# Side-chain requirements of a minibinder against a plasmid maintenance antidote protein

A surface of methionine, leucine and valine bordered by carboxylates poses a double problem: a binder must cover the nonpolar side chains while leaving nearby charges paired or solvated. The plasmid maintenance system antidote protein from Sphingobacteriaceae presents such a site, here to a helical minibinder of 67 residues.

Target sequence: MFEKLSILKGLHPGFFLEHELKKKKLSKRQFALSLSEHPQTIGAITKGNRDMNTALSLRIEEALGLEEGFLMMLQVFYDIKKNKEKQKSKPDLSVFSTTLFWDTKIENIDWSLHKKFIVSRVLEYGNEKEKQEILSFYGKDAIEKLTPKTFYKRPTSLNGINII

Starting binder sequence: DSRARRILRIFRFMLRQGASLAVLRRFLERVRREIEEARRAGEDPEEIRRMRRMARYIEREIERRAQ

Predicted complex (target, then binder):
């Protein structure tokens, strides 16, 4: 059991739950009902779309013969991993010309805090490769929300990026 | 079994596994969020008080280990 903690570290605990249910040949619906829990809740957890709380994790552990705390410790490892990915996430810095961000060192940019400024700079002055990197990093929907139509101008150098 | 005792059992498991201060602090954040959710849902005020007392105990244990 405990050696599995290091192997499973960073995975959503629901993926472990799904594996255990499959191994025991238990359906998600039957398992949920045996816990007096909604099948939707167990389904969402096994897909990684919903977190376990402390009470539910203990009930699942008891039902599956797992040591108390095992699933919640996996949940906490997953929470830490996700938080690190959010806070440390940055685009491929090698794509960007140092002249594009002339007013700062590219290594010092907080890509989360300054989204609107960064998107505006890259869309106005960036080449196609730089624009595609920003689109990939932030996502098309997020960029469209950051560049409202009153702020958006017809770009002379944007081909297919953020026009639609 | 009370929700506070359930939280304590999980905390003790994490200690037995040698959980880092980062893991213990993240668990405490989760406990605090669950307390607030329970308060907003109008759950038993006595249980919420017990959970808050447990969160303070966990916080003190983390601080003692951080020294």
């Amino acid at each position: 059991m405990f050696e599995k903690l290091s192997i499973l570290k960073g995975l959503h605990p629901g993926f472990f739950l799904e594996h255990e249910l499959k191994k025991k040949k238990l359906s998600k619906r039957q398992f949920a009902l045996s816990l007096s829990e909604h099948p939707q809740t167990i389904g969402a957890i096994t897909k990684g779309n919903r977190d376990m709380n402390t009470a539910l994790s203990l009930r699942i552990e008891e039902a599956l013969g797992l040591e108390e705390g095992f699933l919640m410790m996996l949940q906490v490892f997953y929470d830490i991993k996700k938080n690190k990915e959010k806070q440390k996430s940055k685009p491929d810095l090698s794509v960007f010309s140092t002249t594009l961000f002339w007013d700062t060192k590219i290594e010092n940019i907080d890509w989360s805090l300054h989204k609107k400024f960064i998107v505006s700079r890259v869309l106005e002055y960036g080449n196609e490769k730089e624009k595609q990197e920003i689109l990939s990093f932030y996502g098309k929907d997020a960029i469209e929300k950051l560049t409202p139509k009153t702020f958006y101008k017809r770009p002379t150098s944007l081909n297919g990026i953020n026009i639609i | 079994d009370s929700r506070a005792r359930r939280i304590l059992r999980i905390f003790r498991f994490m200690l037995r596994q040698g959980a880092s201060l980062a893991v213990l602090r993240r668990f405490l954040e989760r406990v605090r969020r669950e307390i607030e959710e329970a308060r907003r849902a109008g759950e038993d005020p006595e249980e919420i008080r017990r959970m808050r007392r447990m969160a303070r105990y966990i916080e003190r244990e983390i601080e003692r280990r951080a020294q």

All structures are predicted, and each reported effect rests on a computed assessment of the interface, not on a measurement.

Binder helix 1 lies across target L58 and the stretch from E67 to M73. Helix 2 covers target V76 and reaches D79 and the loop from D51 to N53. Each trial modifies the current lead, initially the starting design.

## The charged and polar border

Trial 1 makes two mutations, R9M and R30P, and the predicted outcome for binding is a steep decline. Binder R9 forms a salt bridge with target E68, and binder R30 with target D51 and D79. The variant cannot be placed reliably, but neither replacement is charged, and proline may also distort helix 2.

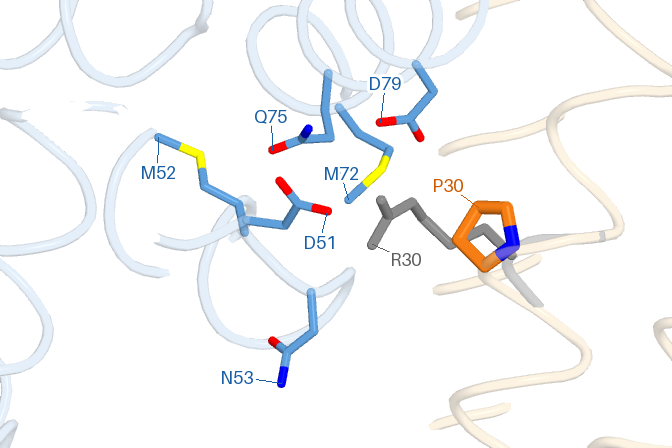
R30P overlaid on the earlier pose near target D51, M52 and D79, with the old side chain gray, the new one orange and target residues blue. The close-ups each come from a single predicted structure, whose polar contacts are dashed; the text goes by what most predictions agree on, which may be fewer bonds.

In trial 2, the model suggests that R6M leaves affinity far lower than before. In helix 1, R6 rests only against target L58, which methionine would seem to suit. No dependable binding mode emerges, and that contact does not explain the loss.

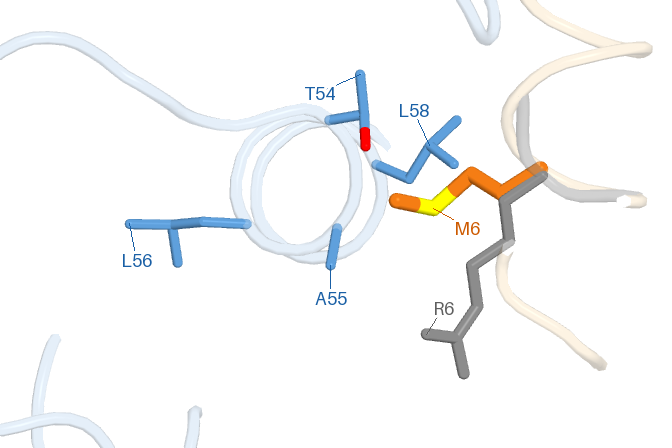
R6M overlaid on the earlier pose near target T54, A55 and L58.

Trial 3 combines R9E and E34S; predicted binding is greatly diminished. Glutamate at binder position 9 would face the like charge of target E68. In helix 2, serine is probably too short to reproduce the hydrogen bonds from E34 to the side chain and backbone of target T54. With the variant's placement uncertain, both explanations are inferences.

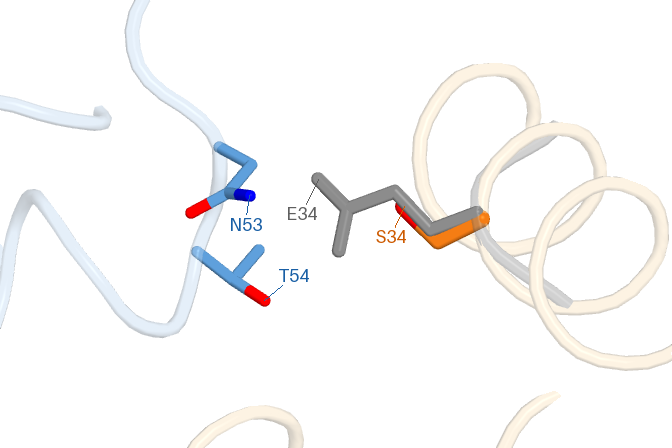
E34S overlaid on the earlier pose beside target N53 and T54.

Trial 4 flags R30P alone for a predicted affinity loss. Proline cannot replace the arginine's salt bridges or its hydrogen bond to the backbone of target M52, and it interrupts helical hydrogen bonding. The complex is poorly defined, but the decline is milder than in trial 1, suggesting that R9M adds its own cost there.

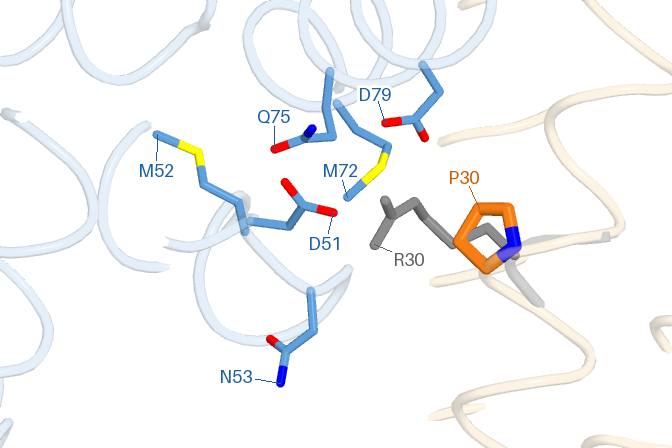
R30P overlaid on the earlier pose among target D51, M52, Q75 and D79.

## The nonpolar centre and the contacts with target T54

In trial 5, the variant carrying I10V and M14L is modelled as a compromised binder. Both positions lie on helix 1, where I10 contacts target T54, L58, G69 and M72, and M14 contacts target M72, M73 and V76. The mutations preserve nonpolar character but alter shape, and no clear docking geometry shows which is responsible.

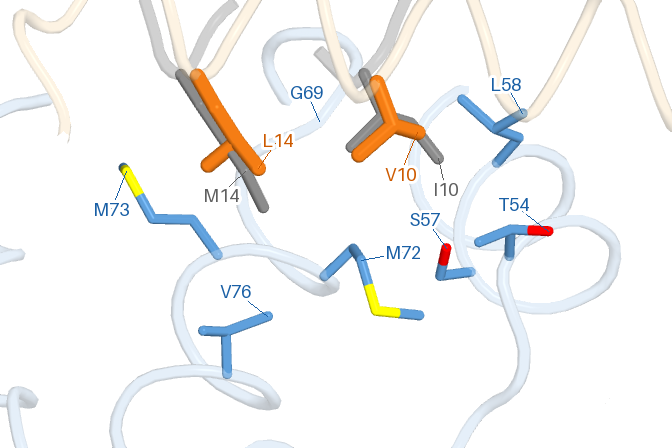
I10V and M14L with target L58, M72, M73 and V76.

Trial 6 introduces F27L and E34T, and predicted binding falls sharply. Binder F27 lies against target T54, M72 and V76, a patch that leucine may cover less fully. Threonine lacks the reach with which binder E34 hydrogen-bonds to target T54. The model finds no convincing arrangement for this variant.

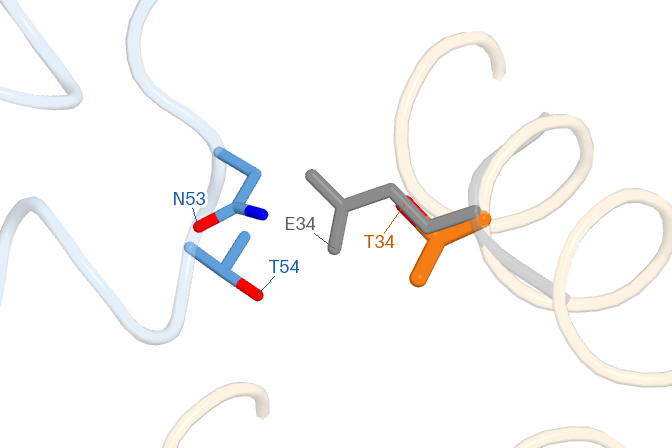
E34T overlaid on the earlier pose next to target N53 and T54.

In trial 7, the model suggests that I10V alone leaves affinity far higher than before. Valine keeps the contacts with target L58, G69 and M72 but releases T54. Binder F13 gains target L5, binder Q17 loses target F2, and binder R30 shifts its packing from target M72 to D51. The smaller side chain may let the helices settle more favorably. This variant becomes the current lead, and the comparison implicates M14L in trial 5.

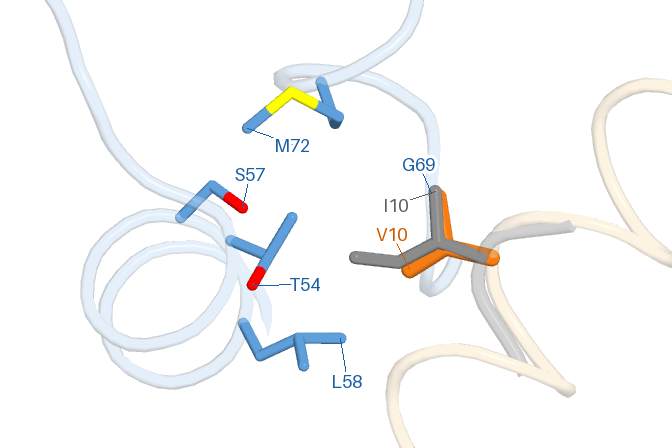
I10V among target T54, L58, G69 and M72.

Trial 8 pairs A19V with E34T; computed binding is severely diminished. Binder A19, in a loop, only grazes target M73, whereas binder E34 hydrogen-bonds to target T54. The new contacts are unresolved. The recurrence of E34T casts suspicion on it, although valine could also strain the loop.

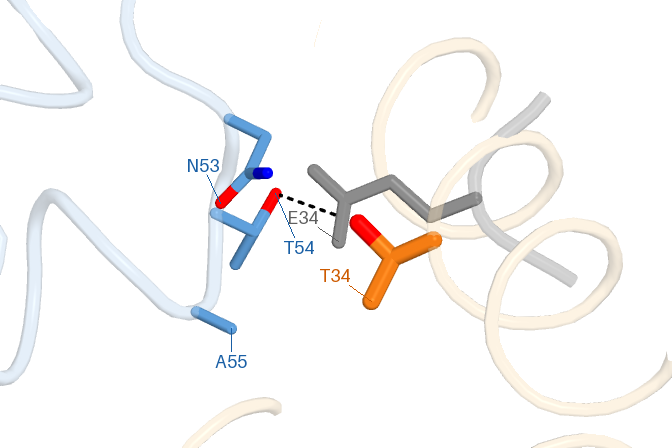
E34T with target N53, T54 and A55.

Trial 9 flags V23A with F27L for a large predicted affinity loss. On helix 2, V23 meets target V76, F77 and I80, while F27 covers the adjoining patch. Shrinking both plausibly leaves the surface around target V76 underpacked, though the variant has no trustworthy placement to confirm this.

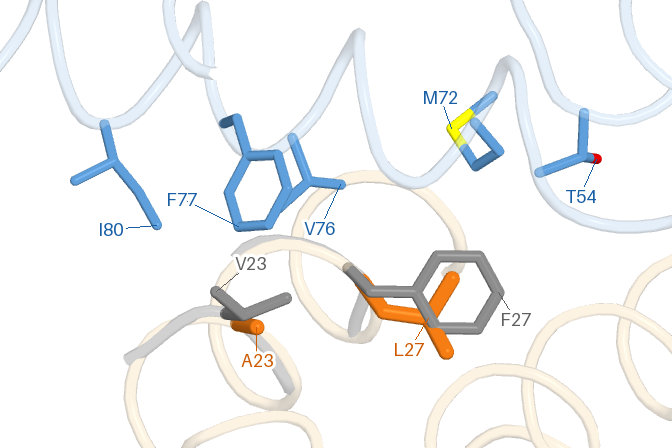
F27L and V23A overlaid on the earlier pose near target M72, V76, F77 and I80.

## The flanks near target L58 and I80

Trial 10 makes the mutations R6Q and A22E, and the predicted outcome is an improvement. Binder Q6 retains target L58 and adds A55, while E22 on helix 2 rests against target I80, which alanine scarcely reaches. Binder V10 gains target T54, and binder R30 loses its hydrogen bond to target M52. Broader contact on either flank could account for the gain. Both mutations enter the current lead.

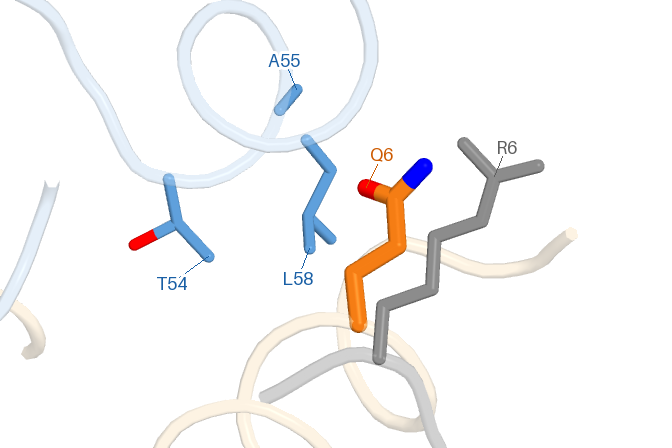
R6Q beside target T54, A55 and L58.

In trial 11, the model suggests that R9H with E34M leaves affinity much lower. Histidine, shorter and mostly neutral, is a poor substitute in the salt bridge to target E68, and methionine cannot reproduce the carboxylate's hydrogen bonds to target T54. Either loss may explain why the model cannot settle on a bound orientation.

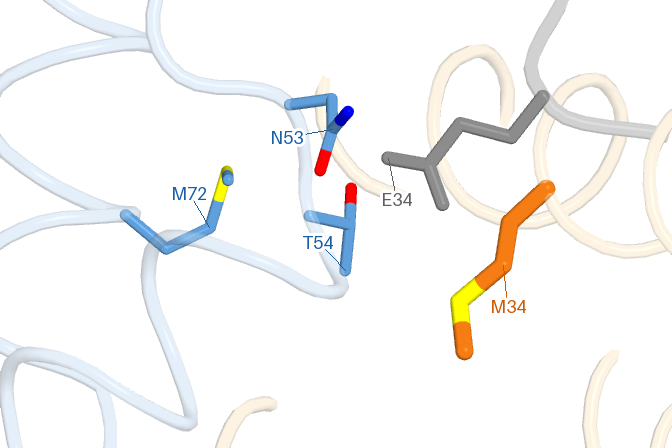
E34M with target N53, T54 and M72.

Trial 12 combines R26A and F27Y; predicted binding is enhanced. Binder Y27 keeps the ring's packing against target M72 and V76 and adds a hydrogen bond to target T54, chemistry suited to the edge of a nonpolar patch. Binder A26 gives up target V76, D79 and N83 but retains I80, and binder R30 recovers its hydrogen bond to target M52. Neither mutation is tested alone, and both are carried into the current lead.

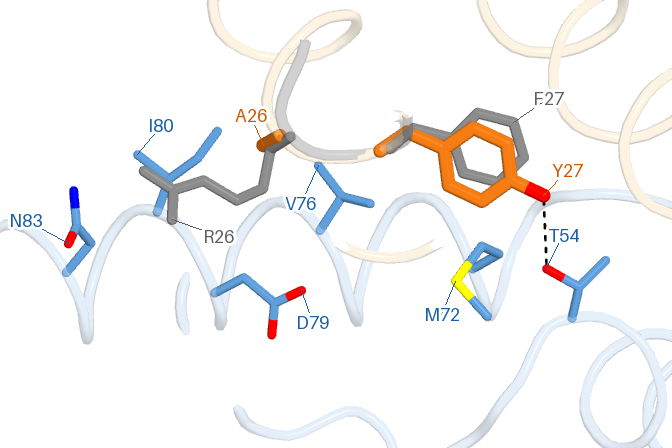
F27Y and R26A with target T54, M72, V76, D79 and I80.

## The acidic patches at target D51 and E67

Trial 13 flags Q6F with R30N for a large predicted affinity loss. Binder F6 touches the same target residues as glutamine, A55 and L58. Binder N30 keeps the hydrogen bond to target M52 but forfeits the salt bridges, and binder R9 loses packing against target E68. The cost cannot be assigned to either mutation.

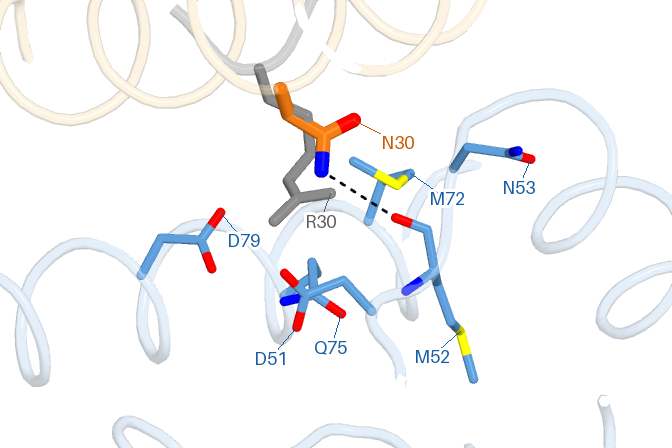
R30N among target D51, M52, M72 and D79.

In trial 14, variant R30Q is modelled as roughly equivalent to the current lead and is not retained. Glutamine keeps only the contact with target M72, losing the salt bridges and the backbone hydrogen bond. Those interactions therefore appear dispensable in this background, and lost charge alone is unlikely to explain trial 13.

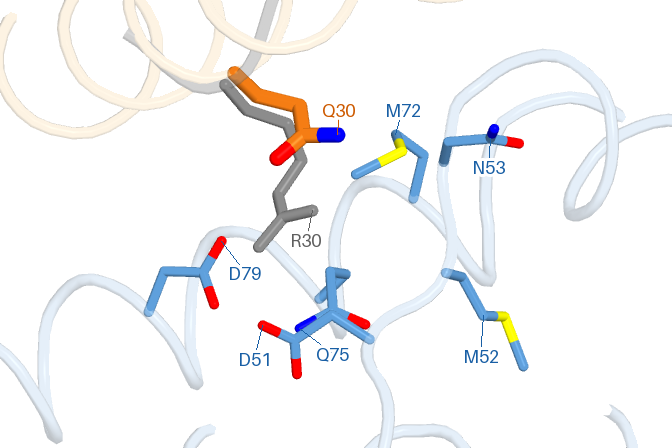
R30Q among target D51, M52, M72 and D79.

Trial 15 introduces F13P, with essentially no change in predicted binding. Binder F13 spreads across target E67 to F70 and M73, whereas proline makes no persistent contact, and neighboring binder M14 loses target M72 and V76. The contacts do not explain this tolerance, which is surprising within a helix. The mutation is not carried forward.

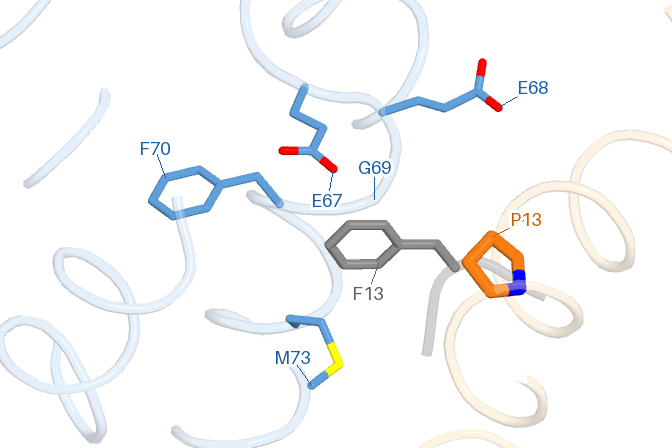
F13P facing target E67, E68, G69, F70 and M73.

In trial 16, the model suggests that F13R with R30E leaves affinity far lower than before. Glutamate at binder position 30 would face target D51 and D79, turning attraction into repulsion, while arginine at 13 replaces a packed aromatic ring. Repulsion is a plausible cause, but the bound geometry is uncertain and F13R may contribute.

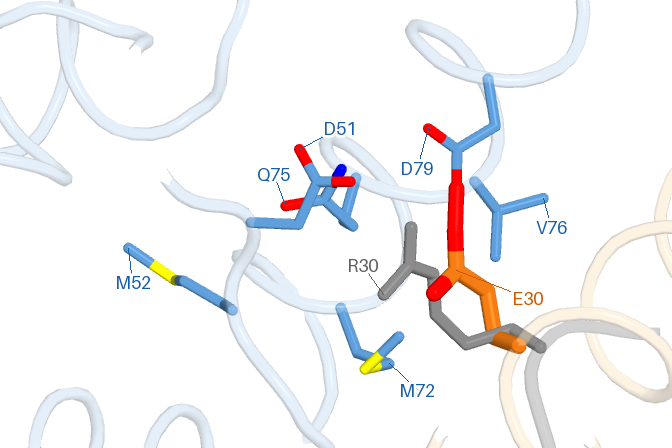
R30E near target D51, Q75 and D79.

Trial 17 tests Q17E; predicted binding is approximately preserved. On helix 1, glutamate keeps the glutamine's contact with target F2, loses target M73 and approaches the like charge of target E67. Solvent at this edge may screen the repulsion. The current lead is unchanged.

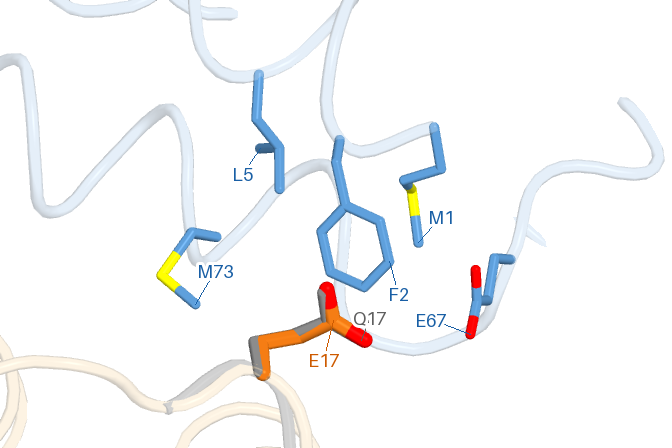
Q17E with target F2, L5, E67 and M73.

## The interface as a whole

The best design overall comes from trial 12. It carries R6Q, I10V, A22E, R26A and F27Y, and is predicted to bind far better than the starting design, through a confidently modelled interface.

Final binder sequence: DSRARQILRVFRFMLRQGASLEVLRAYLERVRREIEEARRAGEDPEEIRRMRRMARYIEREIERRAQ

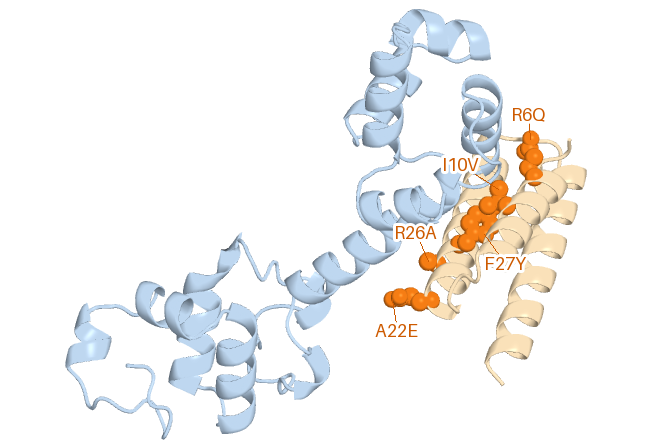
The final complex, with the target pale blue, the binder pale orange and side chains that differ from the start as orange spheres.

The predictions favor a closely fitted nonpolar centre over target L58, M72, M73 and V76. On the binder, this means valine rather than isoleucine at 10, the only gain isolated to one mutation, and methionine rather than leucine at 14. Evidence from paired mutations supports valine at 23 and an aromatic ring at 27, where tyrosine also hydrogen-bonds to target T54, alongside alanine at 26.

At the border, the favored design keeps binder R9 against target E68 and binder E34 against target T54. Every variant replacing either fares much worse, though always with a second mutation. Binder Q6 covers target A55 and L58, and binder E22 and R33 form salt bridges with target K84 and D79, respectively. Binder position 30 accepts a long polar side chain, arginine or glutamine, while positions 13 and 17 each tolerate the single mutation tried. The predictions argue against methionine at 6, proline at 30, shrinking 23 and 27 together and, less certainly, acidic residues at 9 or 30 facing the target's carboxylates.